# Fitting a minibinder to a prolyl isomerase

The binder covers a patch of a peptidyl-prolyl cis-trans isomerase where strands, loops and a short helix bring together aromatic, aliphatic and charged side chains. All structures and binding effects here come from computation, not measurement.

Target: MTSAILNTNMGNITIEFFDEQAPNTVANFIKLAKADFYNGVKFHRVIKGFMVQGGDPLTKDDAKINLWGTGGPGYSFADEIHKDNKNDIGTIAMANSGPNTNGSQFFINTASNNFLDGKHTVFGKVVSGMEVITKIENTPTGTSDRPLTPVVIESITFK

Starting binder: DEEEEFRRELRALVLALAAELLARGRRRAARELEEALDNVIRALDVIDDFSPDPEDQRELKREFIKQQRERLPREFRRFVRRVRREE

The predicted pose of the binder on its target:
């Protein structure tokens, strides 16, 4: 099992990946992370009791605020919906625009969102820092569920 | 329709429980309950972003509503009981 630490301005979150169950999704996330793709990316949609969403590179640019949520890495790849694909609390899953449109955006479930299990690849789980996730989901939000004070991934590190 | 009925049912439940808390002077707890309602409504409002297909959108909303109907009344009442015990 591969792990990464999301170092955010609100604290650190450690994710353990499901390398065997979602190998291409995990490989994509790691590739982007190691290329500093996520450095400066915001959690741009936060809904308490549901999920916190990030991974859009457009969120690095405040001038593009009206486009936040539409960005990705410039390619799409297939879903990996496995038999244990459960959007349980504390899992990380891919955001998408329909079947086989995974890019860079992801969400962390702050509730059991199993109604999503057939549509969104779950590729890891939080193993440390759920209190940080709780802080993020409680942050005040405004228009389009955007945090009023930016929540930023400063870097992603690996063990 | 089922979505509109759920919104009305949930609002009615929260209003009744919040009034109970306000009658006991528990304004912060009442506000927390109202905020929880708002968060569920916001989640419902964005469900369409989780699939572009209209039939999938309807199915996702039905399943979300079913899940919330099973858990939220119990959770909200438990919250009120907890607040009352701390009095």
């Amino acid at each position: 099992m591969t792990s990464a630490i999301l170092n955010t301005n609100m604290g650190n979150i450690t994710i353990e990946f499901f390398d065997e169950q979602a190998p291409n999704t995990v490989a994509n996330f790691i590739k982007l992370a190691k290329a500093d793709f996520y450095n400066g990316v915001k959690f741009h949609r936060v809904i308490k009791g549901f999920m916190v969403q990030g991974g859009d590179p457009l969120t690095k640019d405040d001038a593009k605020i009206n486009l936040w949520g539409t960005g990705g890495p410039g390619y799409s790849f297939a879903d990996e919906i496995h038999k244990d694909n459960k959007n349980d609390i504390g899992t990380i899953a891919m955001a998408n625009s329909g079947p086989n449109t995974n890019g860079s955006q992801f969400f962390i479930n702050t509730a059991s969102n199993n109604f999503l299990d057939g549509k969104h690849t779950v590729f890891g789980k939080v193993v440390s820092g759920m209190e940080v996730i709780t802080k993020i989901e409680n942050t005040p939000t405004g228009t389009s569920d955007r945090p009023l004070t930016p929540v930023v991934i400063e870097s992603i590190t690996f063990k | 329709d089922e979505e509109e009925e759920f919104r009305r049912e949930l609002r009615a439940l929260v209003l009744a429980l919040a009034a109970e808390l306000l009658a006991r002077g528990r304004r912060r707890a009442a506000r927390e309950l109202e905020e929880a309602l708002d968060n569920v409504i916001r989640a419902l409002d964005v469900i369409d972003d989780f699939s572009p297909d209209p039939e999938d959108q309807r199915e996702l909303k039905r399943e979300f509503i079913k899940q919330q109907r099973e858990r939220l009344p119990r959770e909200f009442r438990r919250f009120v009981r907890r607040v009352r015990r701390e009095e």

Every substitution is in the 87-residue binder. Each variant is compared with its parent, the best design so far. Both chains have an Ile47 and a Phe50, so watch which is meant.

## The facing sides of helices 2 and 3

Q: In helix 2, Ala43 rests on target Phe50, and binder Ile47 on target Phe115. What do Ala43Leu and Ile47Gly do together?

A: They are predicted to impair binding severely, leaving no reliable bound model. Leucine may crowd a tight spot, while glycine removes a hydrophobic contact and favors helices less. Either could be responsible.

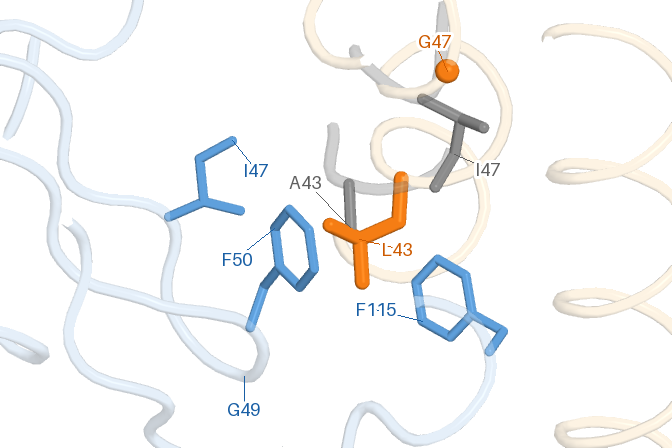
Ala43Leu and Ile47Gly near target Ile47, Phe50 and Phe115, with old side chains gray, new ones orange and target residues blue. The close-ups each come from a single predicted structure, whose polar contacts are dashed; the text counts only contacts that most of the models share.

Q: Asp45 in helix 2 has no lasting target contact, while Asp56 in helix 3 lies against target Lys119 in a salt bridge. What follows from Asp45Ala with Asp56Glu?

A: Predicted binding hardly changes. Glu56 touches Lys119 without the salt bridge, and binder Phe50 loses its contact with target Met51 and its backbone hydrogen bond to target His120. These losses apparently cost little or are offset.

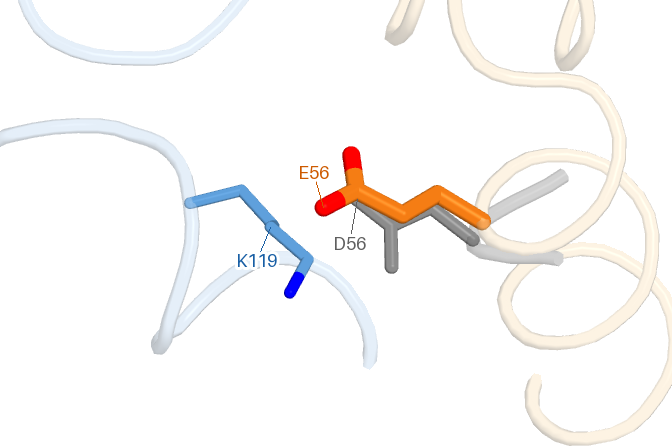
Asp56Glu beside target Lys119.

Q: Ala43 meets target Phe50, and Phe64 in helix 3 meets target Phe115. How does Ala43Trp with Phe64Trp fare?

A: The pair is predicted to impair binding greatly, and its placement becomes uncertain. Tryptophan may be too bulky at either site.

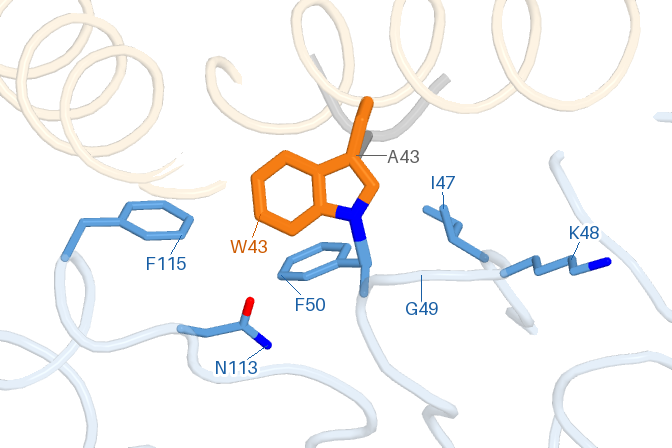
Ala43Trp near target Ile47, Lys48, Phe50 and Phe115.

Q: What about Phe64Leu alone, replacing that ring against target Phe115?

A: This is predicted to impair binding sharply, and no dependable complex emerges. Leucine is also hydrophobic, so the site probably needs phenylalanine's particular size and flat shape.

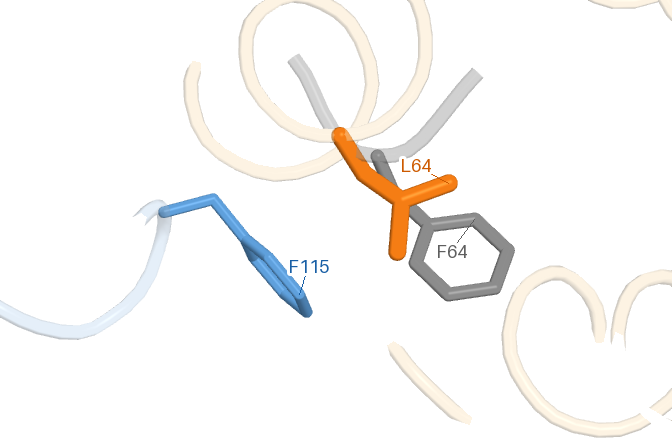
Phe64Leu beside target Phe115.

Q: Asn39 in helix 2 leans on target Lys48. What does Asn39Phe do?

A: It is predicted to impair binding heavily. With no trustworthy bound structure the cause is unclear, though a large ring may not fit beside this target loop.

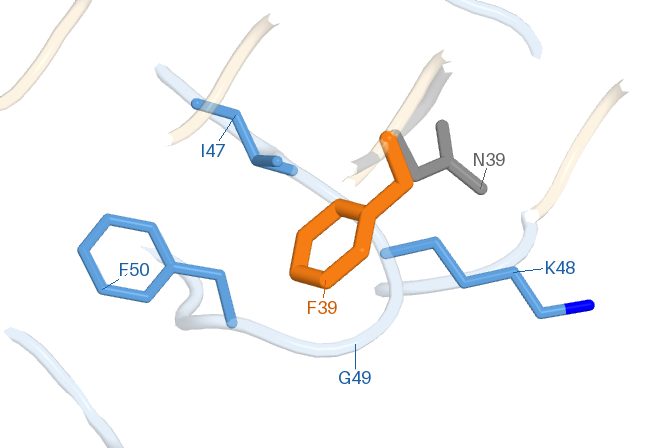
Asn39Phe, laid onto the parent's pose, near target Ile47, Lys48 and Phe50.

Q: Asp56 pairs with target Lys119, and Glu63, also in helix 3, grazes target Phe115. What happens with Asp56Glu and Glu63Gly?

A: Together they are predicted to improve binding, and this variant becomes the parent. Glu56 forms the salt bridge, and Gly63 still only grazes Phe115. Binder Phe50 again loses its Met51 contact and His120 hydrogen bond, and binder Pro52 leaves target Gly98. The contacts do not explain the gain. Removing a charge near Phe115 might help, but neither substitution is tested alone.

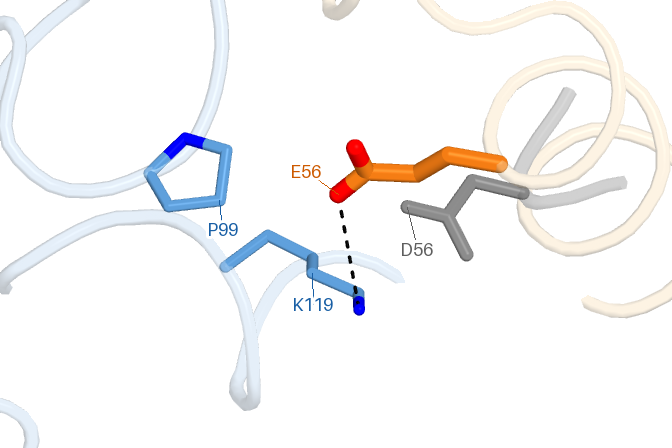
Asp56Glu near target Pro99 and Lys119.

## Around the end of helix 2

Q: Val46 in helix 2 sits against target Ile47, and Glu56 pairs with target Lys119. What is the effect of Val46Ile with Glu56Trp?

A: The combination is predicted to impair binding substantially. Ile46 touches target Arg45, Ile47 and Phe50, while Trp56 gives up the salt bridge and lies on target Gly98, Pro99 and Lys119. New hydrogen bonds form elsewhere, but binder Ile47 loses target Phe115 and binder Phe50 loses target Phe107. The added bulk may shift the binder, trading central contacts for less useful ones.

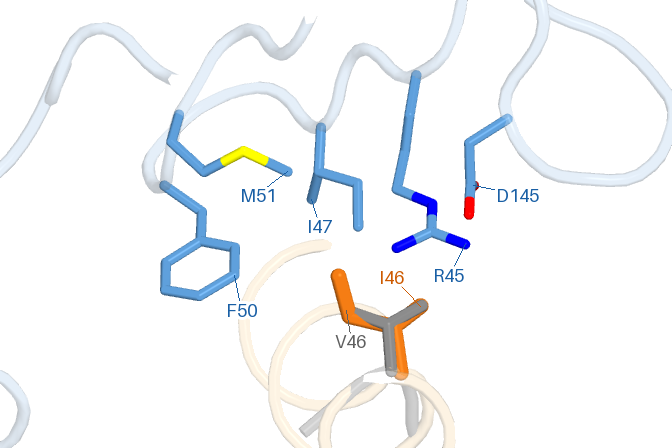
Val46Ile among target Arg45, Ile47, Phe50 and Met51.

Q: What does Val46Ala do at the same contact with target Ile47?

A: It is predicted to improve binding, and is carried forward in the new parent. Ala46 only brushes target Arg45, Ile47 and Phe50. Binder Phe50 regains target Met51, while Asn39 eases away from target Lys48. A smaller side chain may let the binder's ring settle better, and alanine also suits a helix better than valine.

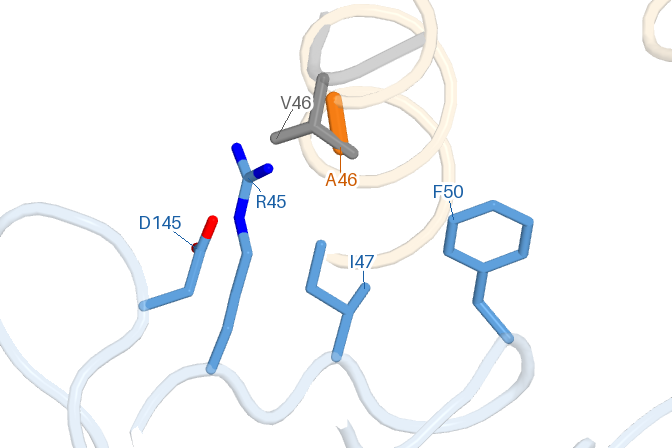
Val46Ala near target Arg45, Ile47 and Phe50.

Q: Binder Phe50, in helix 2, nestles among target Phe50, Met51, Phe107, Leu116 and His120. How does Phe50His fare?

A: It is predicted to impair binding markedly. His50 keeps only target Phe50 and His120. Binder Leu60 moves from target Phe115 to Lys119, and Ala46 gains a backbone hydrogen bond to target Arg45. A smaller, more polar ring probably suits this hydrophobic pocket poorly.

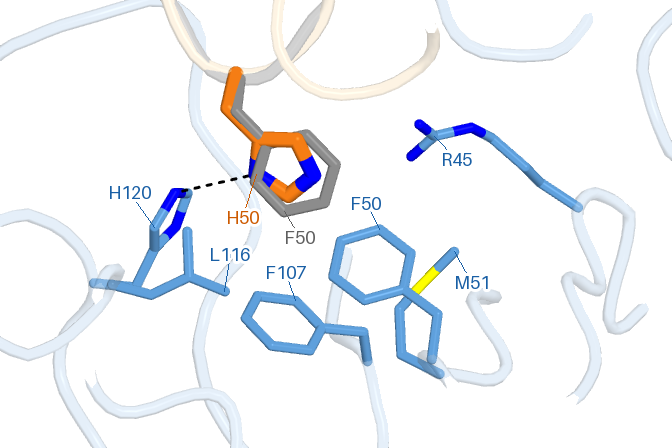
Phe50His among target Phe50, Met51, Phe107, Leu116 and His120.

Q: Val40 in helix 2 makes no consistent target contact. What does Val40Ile change?

A: Predicted binding stays about level. Ile40 also remains clear of the target, so its extra carbon presumably adds nothing to the interface.

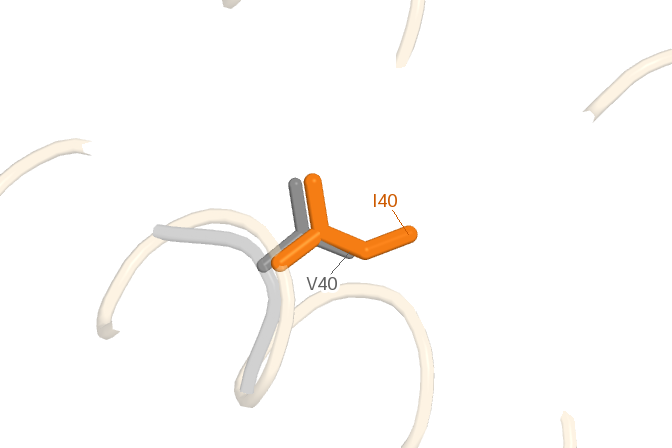
Val40Ile, with no target residue close enough to draw.

## The rim and the pocket

Q: Asn39 now skims target Ile47 and Lys48, and Glu59 in helix 3 skims target Lys119. What comes of Asn39Ala with Glu59Tyr?

A: These substitutions are predicted to impair binding. Ala39 rests on Lys48 and Tyr59 on Lys119, so closer contact does not explain the decline. Losing polar groups beside the lysines might matter, but neither change is isolated.

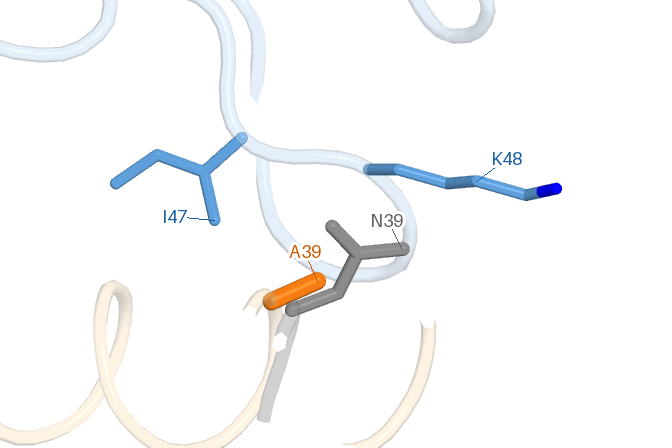
Asn39Ala near target Ile47 and Lys48.

Q: Arg42 in helix 2 touches target Ile47 and forms a salt bridge with target Asp145, while binder Phe50 fills the pocket. What about Arg42Met with Phe50Asn?

A: They are predicted to impair binding drastically, with no credible bound arrangement. Methionine cannot form the salt bridge, and asparagine is small and polar. The histidine variant suggests that losing the phenylalanine could be enough.

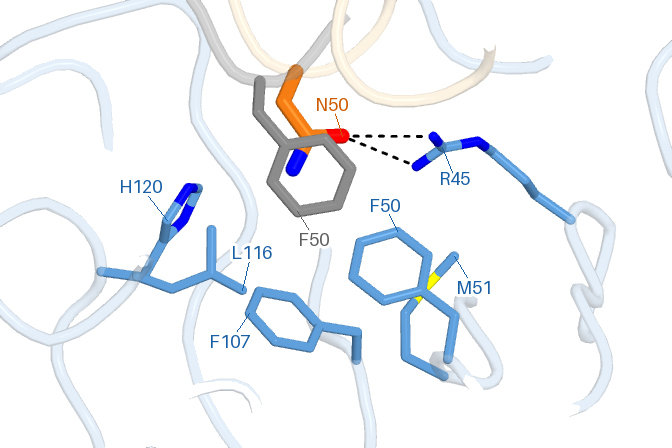
Phe50Asn among target Phe50, Met51, Phe107, Leu116 and His120.

## The outer positions

Q: Neither Glu3 in helix 1 nor Leu37 in helix 2 has a regular target contact. What do Glu3Ala and Leu37Lys do?

A: They leave predicted binding essentially unchanged. Asn39 returns to target Lys48, but both new residues stay off the target, which probably explains the tolerance.

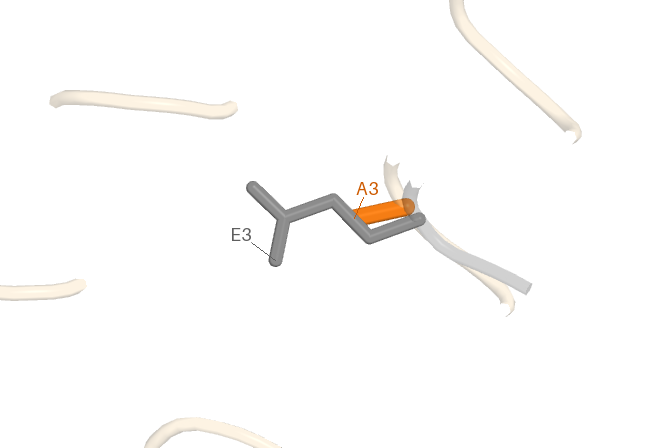
Glu3Ala, with no target residue in range.

Q: Gln67 in helix 3 hydrogen-bonds to the backbone of target Ser112. What happens with Gln67Ala?

A: Little change in binding is predicted. The bond disappears, and Asn39 again meets target Lys48. Water may readily replace a hydrogen bond at this edge.

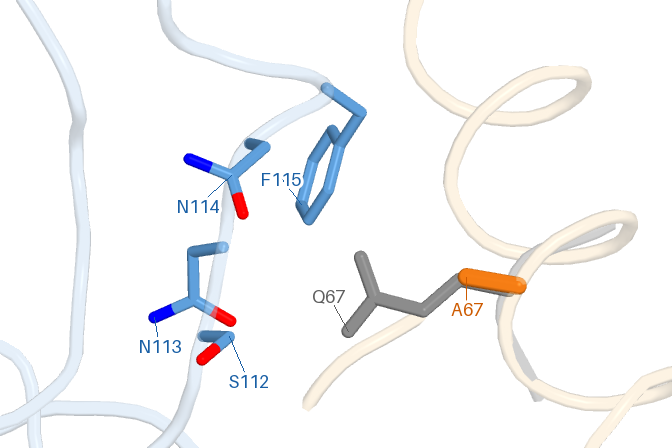
Gln67Ala near target Ser112, Asn113, Asn114 and Phe115.

Q: Ala36 in helix 2 holds no stable contact with the target. How does Ala36Ile fare?

A: Binding is predicted to remain much the same. The larger side chain apparently still cannot reach the target.

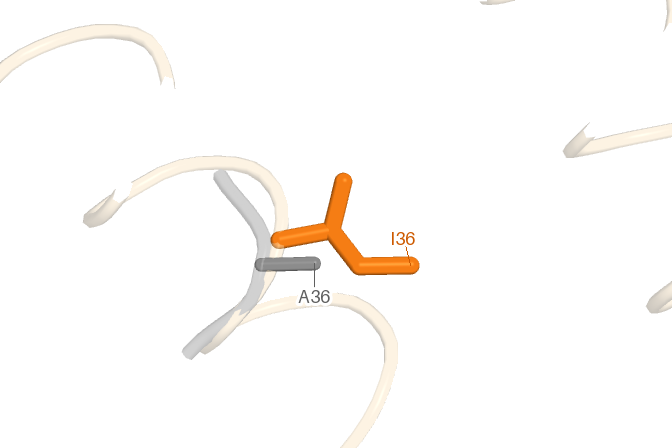
Ala36Ile, with no target residue nearby to show.

Q: Glu59 lightly touches target Lys119. What does Glu59Leu do?

A: It has no appreciable predicted effect on binding. Leu59 makes no lasting target contact, and Asn39 settles on target Lys48. The charge at position 59 therefore seems dispensable.

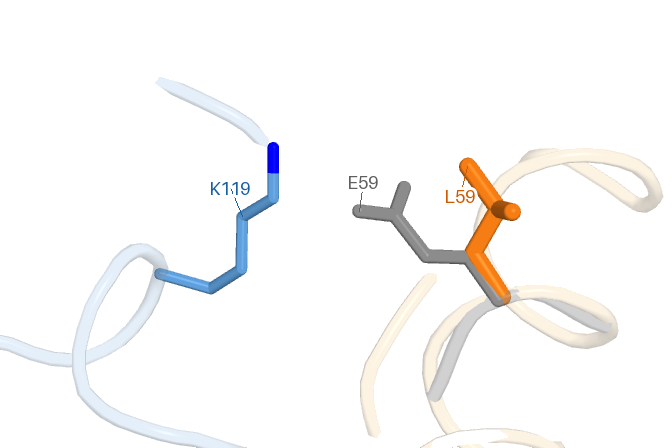
Glu59Leu near target Lys119.

## What the target wants

The best design carries Val46Ala, Asp56Glu and Glu63Gly. It is predicted to improve binding over the start, and its interface is modelled with confidence.

Final binder: DEEEEFRRELRALVLALAAELLARGRRRAARELEEALDNVIRALDAIDDFSPDPEEQRELKRGFIKQQRERLPREFRRFVRRVRREE

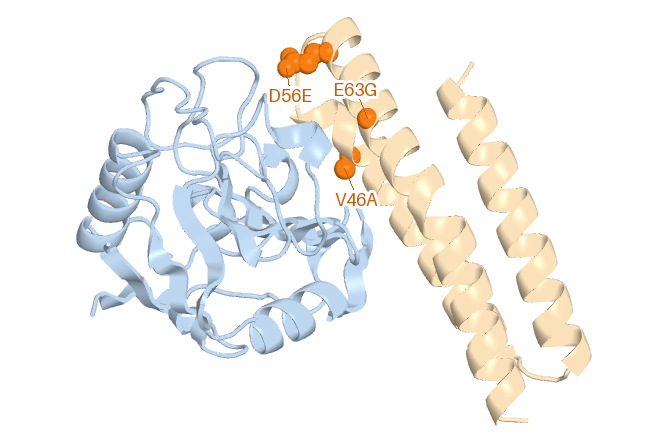
The final complex, with the target pale blue, the binder pale orange and side chains that differ from the start as orange spheres.

The predictions favor phenylalanine at binder position 50, in the pocket of target Phe50, Met51, Phe107, Leu116 and His120, and at position 64, against target Phe115. Binder Ile47 and Leu60 add hydrophobic contact with Phe115. Small side chains suit position 46 and probably position 43, although 43 is only changed alongside other positions.

Around this core, the favored design pairs binder Arg42 with target Asp145, binder Asp49 with target Arg45, and binder Glu56 with target Lys119. No variant isolates the value of these salt bridges. Binder positions 3, 36, 37, 40, 45, 59 and 67 appear to tolerate some change.

The predictions argue against polar replacements at binder position 50, leucine at 64 and phenylalanine at 39, and suggest caution with bulk at 43, 46 and 56. A close fit around the aromatic core seems to count for more than added contacts.